# Reading a minibinder's interface with an EthD domain protein

The starting design was a 63-residue minibinder that laid two helices against an EthD domain-containing protein from Auricularia subglabra. All structures and outcomes here were predicted by a model, and none was measured in an experiment.

Target sequence: MPQLVKLSLYIKRKEGVSMEFFHKHWSGEHAKIIMGLPIAQKVLVKYCQYHVNSQQLAALSAITKPVHFDGVAEFWGRSYEDLAAFISDPEFIRLVWPDGEKFLDTAASEAFIGYEAVKHEVKVESEM

Starting binder sequence: LEELSAMMWNNFAQYMIYLGKAERAKDPKEREELLEKARRAYENYRRVAAEYRRRRREEEARQ

The predicted pose of the binder on its target:
């Protein structure tokens, strides 16, 4: 099986938006908009969100360095071309970016393309 | 700002397309030429993204 390509978008919470609203809206309505796109259904192999534990980091702020982002949107595709089609799709640009401006500092976002080198993985099953 | 975000992501998409072509190229000279096109697309992405960031922050400062 060919190695999957991963597009990562590092995101930061918009000034004035609570940590609670950021995580809830991103996980809920924003994700629903993305997965509602025909291009997303066609090309994405996997879509994950890495949510920074903002409450724990805030509670430890006296002894930890601040992180530069509040989360990472992670998209896997079968090729660079598939992820290129996803991120440049007119519906992504028209629907996802304006929703993002409700809760993200879109000026602070960063995009990276790469891959994962899995070194260990165990399937986590339901208790039976 | 929609036009700038479209330009930004179109350049990032071109960068990824050229990377894909370069990864599949068997001729080292062809691969080098494709990587140069990828580099130029990435530089364009960064330039447009910087302009988008400036315009976005200016609009927020006025509101």
């Amino acid at each position: 099986m060919p190695q999957l390509v991963k597009l990562s978008l590092y995101i930061k919470r918009k000034e004035g938006v609570s940590m609670e609203f950021f995580h809830k809206h991103w996980s809920g309505e924003h994700a629903k908009i993305i997965m509602g796109l025909p291009i997303a259904q066609k090309v994405l192999v996997k879509y994950c969100q890495y949510h920074v534990n903002s409450q724990q980091l805030a509670a430890l702020s006296a002894i930890t360095k601040p992180v530069h982002f509040d989360g990472v949107a992670e998209f896997w595709g079968r090729s660079y071309e598939d992820l290129a089609a996803f991120i440049s799709d007119p519906e992504f640009i028209r629907l996802v970016w304006p929703d993002g401006e409700k809760f993200l500092d879109t000026a602070a976002s960063e995009a990276f393309i790469g891959y994962e080198a899995v070194k260990h993985e165990v399937k986590v099953e339901s208790e039976m | 700002l929609e036009e700038l975000s479209a330009m930004m992501w179109n350049n990032f998409a071109q960068y990824m397309i050229y990377l894909g072509k370069a990864e599949r190229a068997k001729d080292p000279k062809e691969r080098e030429e494709l990587l140069e096109k990828a580099r130029r697309a990435y530089e364009n992405y960064r330039r447009v993204a910087a302009e988008y960031r400036r315009r976005r922050r200016e609009e927020e400062a006025r509101q």

The binder's first helix supplied most of the nonpolar contact. Its W9 lay against target L9, I87, W97 and A111, its F12 reached the target's strands, and its M16 sat by target Y80 and A84. The second helix was more polar, with binder Y52, R53, R56 and R57 facing the target's stretch from E101 to E110.

Each design below carried edits to the binder and was compared with the reference, meaning the best design so far.

## The nonpolar face and its polar neighbour

The first design was W9Y+R56Y. Binder W9 filled the nonpolar patch just described, while R56 formed a salt bridge with target E101, touched target A107 and lay near the like charge of target K14. The binder carrying these edits was predicted to underperform the starting design, which remained the reference. Y9 met target I87, F92 and W97 but missed target L9 and A111, and Y56 kept only target A107. Binder Y52 also lost its hydrogen bond to target E101, so leaving that acid without either partner may have been costly.

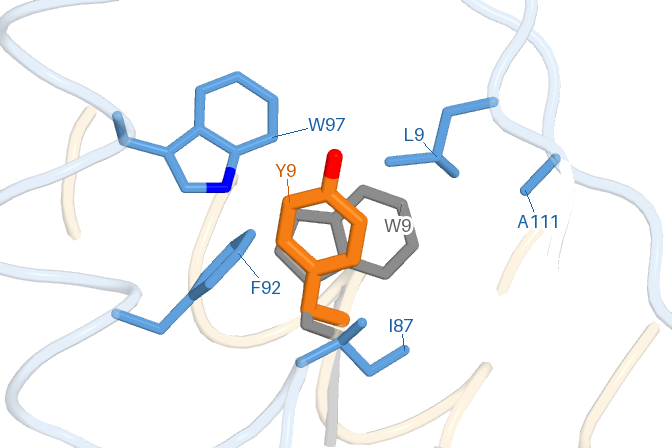
W9Y among target L9, I87, F92, W97 and A111, with the old side chain gray, the new one orange and target residues blue. Throughout, dashed lines are the polar contacts of just the one model drawn; the text follows the consensus of the predictions, so the two can differ.

M16I+R53H changed both helices. Binder M16 touched target Y80, L83, A84 and I113, while R53 hydrogen-bonded to the backbone of target A107 and paired with target E110. With these edits in place, the binder was predicted to outbind the reference, and both were carried forward. I16 kept all of methionine's partners except target L83, and H53 rested on target T106 and A107. The less flexible isoleucine may have paid less to settle into place, but several contacts were lost, and the contacts alone did not explain the gain.

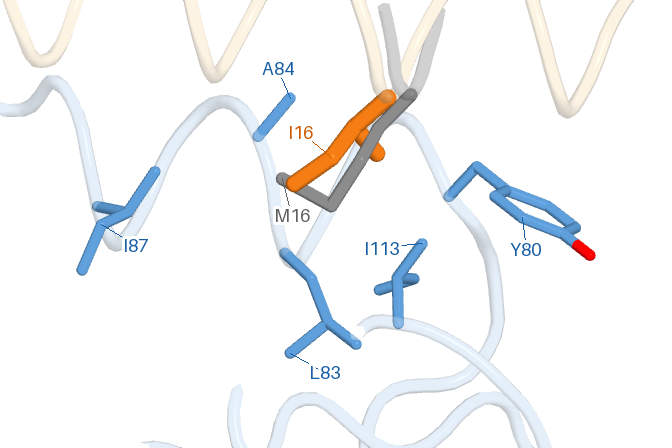
M16I beside target Y80, L83, A84, I87 and I113.

## Along the edges of the first helix

In A6H+R24M, the edits replaced binder A6, which touched target I93, and R24, which formed a salt bridge with target E81. The model suggested that the pair greatly hindered recognition. H6 added contact with target P90, whereas M24 found no lasting partner. Losing the charge pair was a plausible cause, though histidine may also have been too bulky for its site.

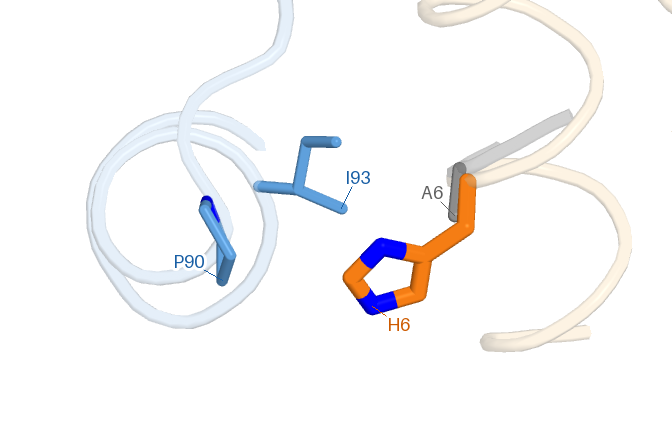
A6H beside target P90 and I93.

E2D+I17L made two conservative edits. Binder E2 only grazed target I93 and R94, and I17 rested on target A84. The prediction classed this design as affinity-reducing. D2 had no stable contact, while L17 kept target A84 and reached target E81. A nonpolar group beside that acid may have been unhelpful, but such small contact changes offered no firm explanation.

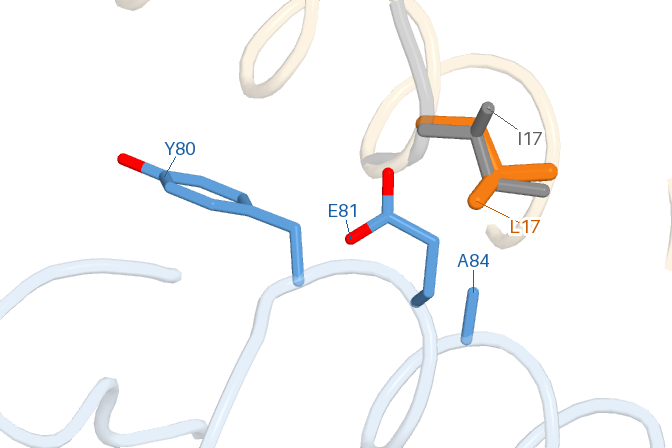
I17L near target Y80, E81 and A84.

Next came S5F+E23I. In the reference, binder S5 brushed target I93 and W97, and E23 lay against target Y80 and hydrogen-bonded to it. Computed scoring placed the design below the reference. F5 settled against target I93 and W97, but binder M8, W9 and Y52 all lost contact with that tryptophan, suggesting that the large ring displaced its neighbours. I23 still touched target Y80, although its side chain could not form the hydrogen bond.

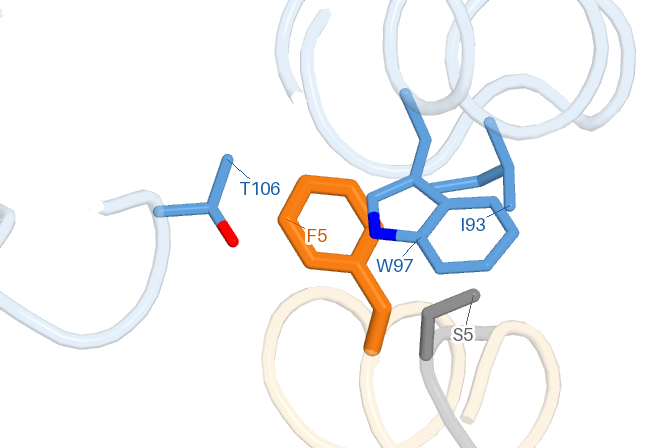
S5F with target I93, W97 and T106.

G20D+E60K altered two lightly engaged positions: binder G20 skimmed target Y80, and E60, on the second helix, skimmed target K14. By the model's estimate, this variant might well bind far less tightly than the reference. D20 pressed on target Y80 near the like charge of target E81, and binder L19 and E23 lost their hold on the tyrosine. K60 made no lasting contact. Each edit brought a charge matching a nearby target residue, so repulsion could have contributed at both sites.

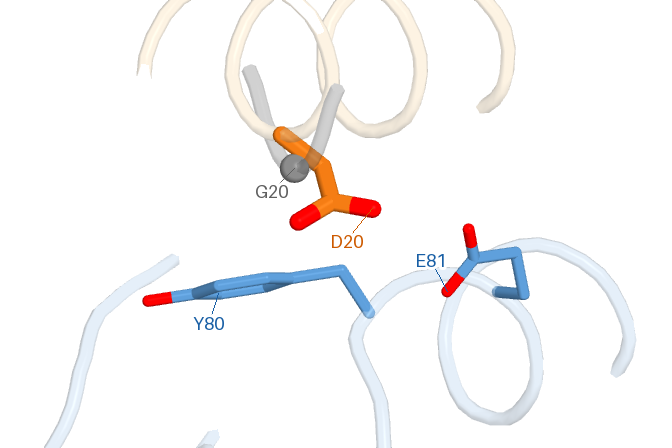
G20D beside target Y80 and E81.

## The central contacts and the second helix

I16N+H53K replaced binder I16, which sat among target Y80, A84 and I113, and H53, which lay on target T106 and A107. The binder carrying this pair was predicted to fall far short of the reference. The model could not place it reliably, so no new contacts could be read. One likely difficulty was asparagine's amide, which is costly to bury among largely nonpolar groups.

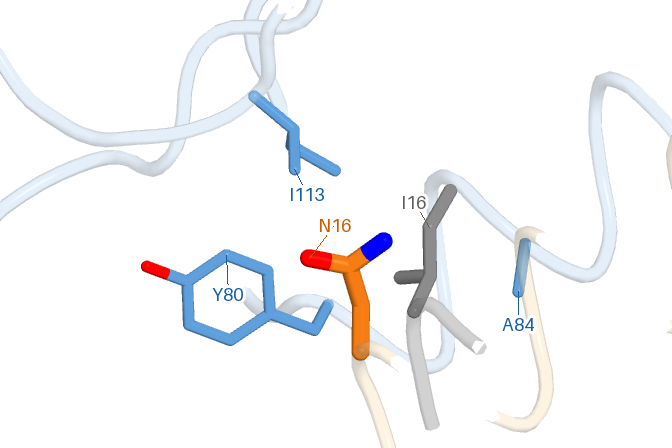
I16N with target Y80, A84 and I113.

In F12L+G20A, the edits fell on binder F12, which reached target L7 and A111 in the strands, and G20, at the edge of target Y80. With both in place, the modelled binder appeared much weaker than the reference. L12 left the strands for target I87, and A20 touched target Y80 while binder L19 lost it. Leucine may have lacked the ring's reach, and even a methyl group at position 20 may have shifted the helix.

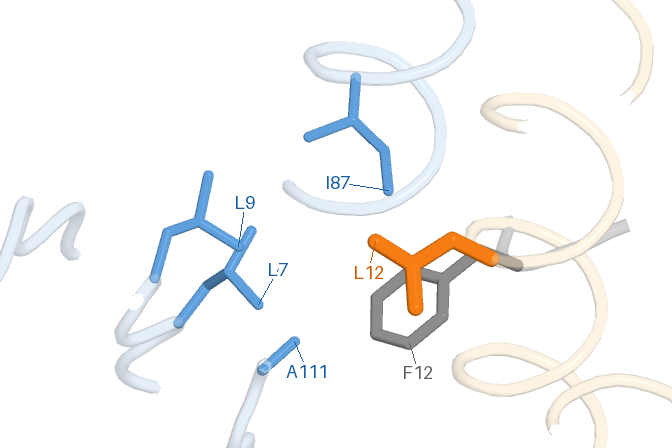
F12L among target L7, L9, I87 and A111.

H53E+E60S changed only the second helix, where binder H53 touched target T106 and A107 and E60 lay just within reach of target K14. The model suggested a large loss of recognition. E53 kept only target A107, and S60 had no stable partner. The original arginine at position 53 had paired with target E110, so glutamate was probably ill suited to this acidic neighbourhood.

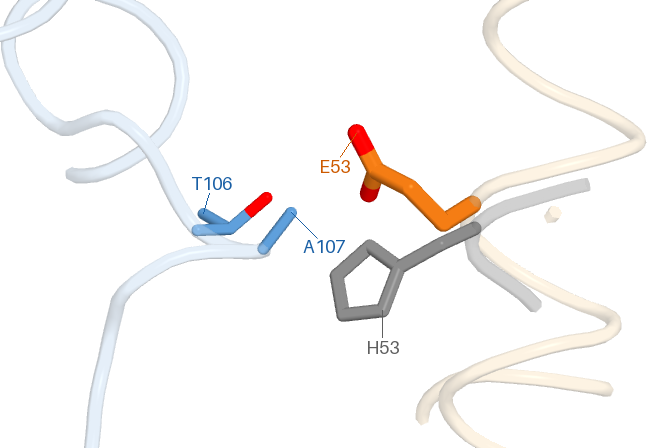
H53E beside target T106 and A107.

## Around target W97 and Y80

S5V+W9L edited neighbouring turns of the first helix. Binder S5 made only glancing contact with target I93 and W97, while W9, in this reference, touched target I87, I93 and W97. The prediction classed the design as affinity-enhancing, and it became the reference. V5 nestled against target I93 and W97, and binder L9 against target F92 and W97. Farther away, binder E60 gained a salt bridge with target K14. Two modest aliphatic side chains may have fitted around the target's tryptophan better than serine and a bulky ring, though neither edit was tested alone.

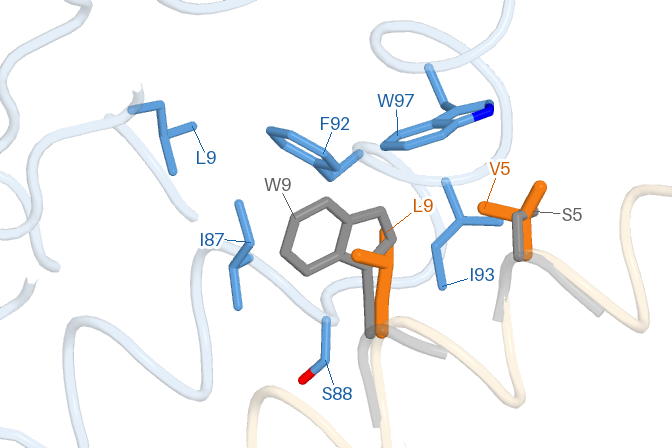
Binder edits W9L and S5V among target L9, I87, S88, F92, I93 and W97.

L9G+E60D shortened binder L9, which lay on target F92 and W97, and E60, now paired with target K14. Computed scoring put it below the reference. G9 only grazed target I87 and S88, and D60 made no salt bridge. Glycine probably left a gap and loosened the helix, while aspartate kept the charge but apparently lacked the reach.

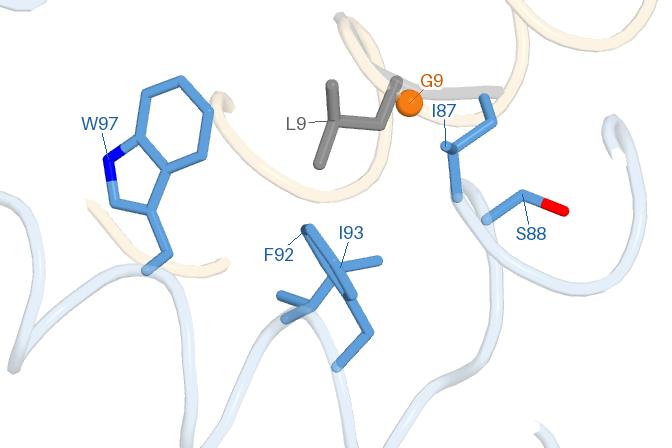
Binder edit L9G with target I87, S88, F92, I93 and W97.

L19M+G20Y changed two binder residues facing target Y80: L19 rested on it, and G20 scarcely met it. On the model's reading, this variant might well bind much less tightly than the reference. Y20 contacted the target tyrosine, but M19 did not, and binder E23 lost its hydrogen bond to it. Binder I16 also lost target A84, and binder F12 lost target L7, as though bulk at position 20 had levered the helix out of place.

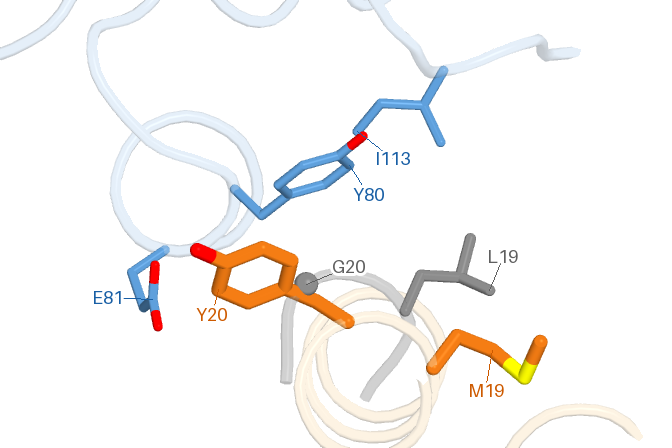
G20Y and L19M near target Y80, E81 and I113.

## Across the helical binding face

I16P+E60N replaced binder I16, in contact with target Y80, A84 and I113, and E60, the partner of target K14. The binder carrying these edits was predicted to underperform the reference by a wide margin. P16 touched the same residues as isoleucine, while N60 lost the salt bridge. Proline lacks the backbone hydrogen that a helix uses for bonding, so its unchanged partners may have concealed strain.

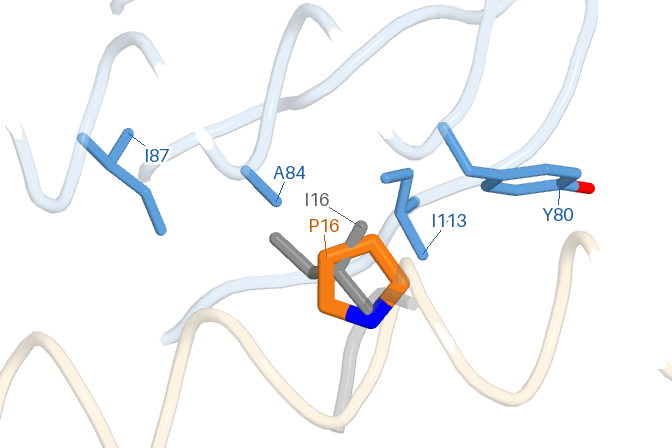
I16P among target Y80, A84, I87 and I113.

In E2M+A50R, the old binder E2 lightly brushed target I93 and R94, and A50 had no lasting target contact. With these edits in place, the modelled binder appeared to match the reference, which was retained. M2 lay against target I93 and P98, and R50 remained unengaged. The added contact was probably too peripheral to matter much.

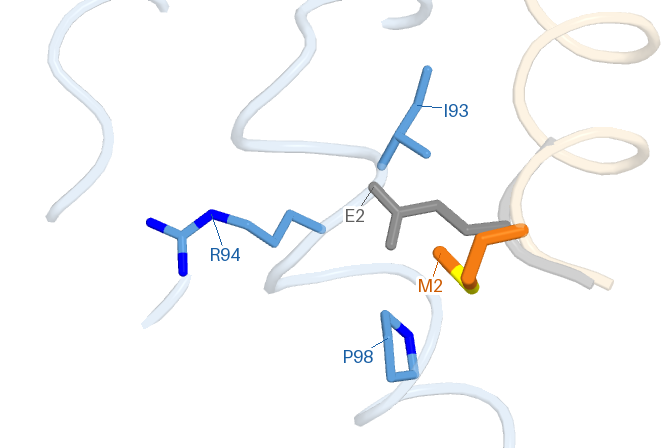
E2M beside target I93, R94 and P98.

L9R+A13W enlarged binder L9, which touched target F92 and W97, and A13, which faced target A84. The model suggested that these edits severely hindered recognition, and it found no dependable arrangement of the complex. A charge in a nonpolar patch and a large ring in alanine's space were both plausible causes, with no contacts available to separate them.

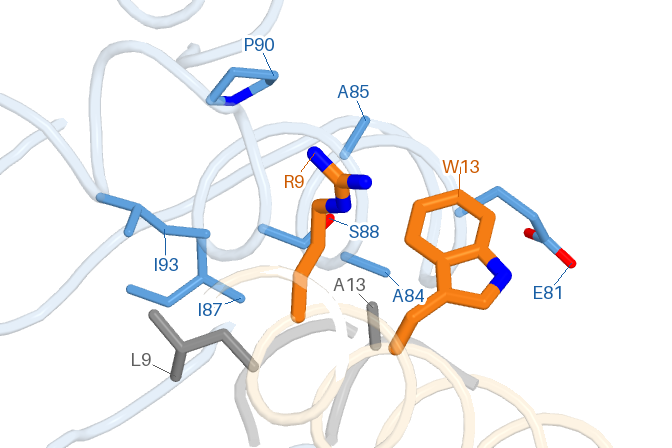
Binder edits L9R and A13W with target E81, A84, A85, I87, S88, P90 and I93.

I16F+L19F put rings in place of binder I16, among target Y80, A84 and I113, and binder L19, on target Y80. The prediction classed it as strongly affinity-reducing. F16 reached target L7, L83, A84, I87 and I113, and F19 met target Y80 and I113. However, binder F12 lost target L7, and binder E60 lost its salt bridge. The rings seemed to gain their contacts at the expense of the overall fit.

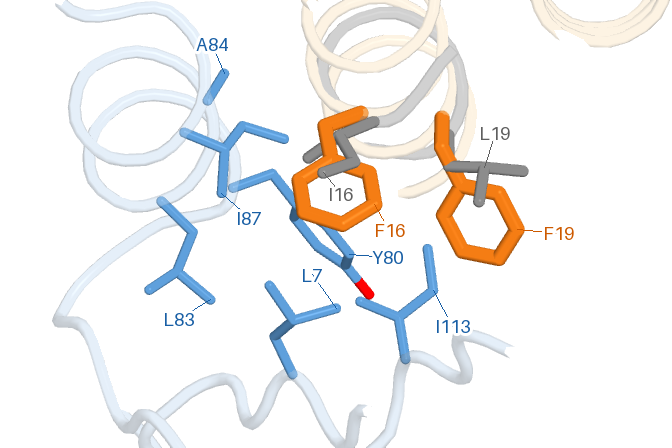
I16F and L19F among target L7, Y80, L83, A84, I87 and I113.

## The interface as a whole

The best design was S5V+W9L+M16I+R53H. It was predicted to bind far better than the start, with a confidently modelled interface.

Final binder sequence: LEELVAMMLNNFAQYIIYLGKAERAKDPKEREELLEKARRAYENYRRVAAEYHRRRREEEARQ

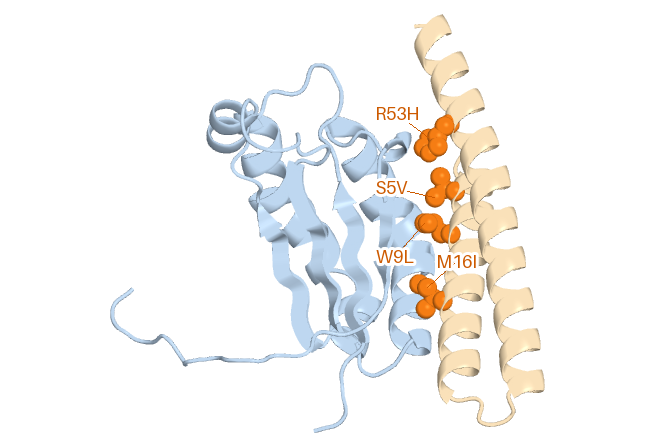
The final complex, with the target pale blue, the binder pale orange and side chains that differ from the start as orange spheres.

Because edits came in pairs, preferences at single positions remained inferences. On the first helix, the predictions favored moderately sized nonpolar side chains: binder V5, M8 and L9 around target W97, and binder I16 among target Y80, A84 and I113. They also favored keeping binder F12 against the strands, A13 small, and G20 bare so that L19 and E23 could meet target Y80.

Around that core, they favored complementary charges, with binder R24, R56 and E60 paired with target E81, E101 and K14 respectively. Binder Y52 hydrogen-bonded to target W97 and E101, and binder H53 covered target T106 and A107. The binder changes to avoid, by these predictions, were any of the side chains tried at position 20, a polar residue or helix breaker at 9 or 16, large rings at 5, 13 or 16, an acid at 53, and edits that broke the surrounding salt bridges.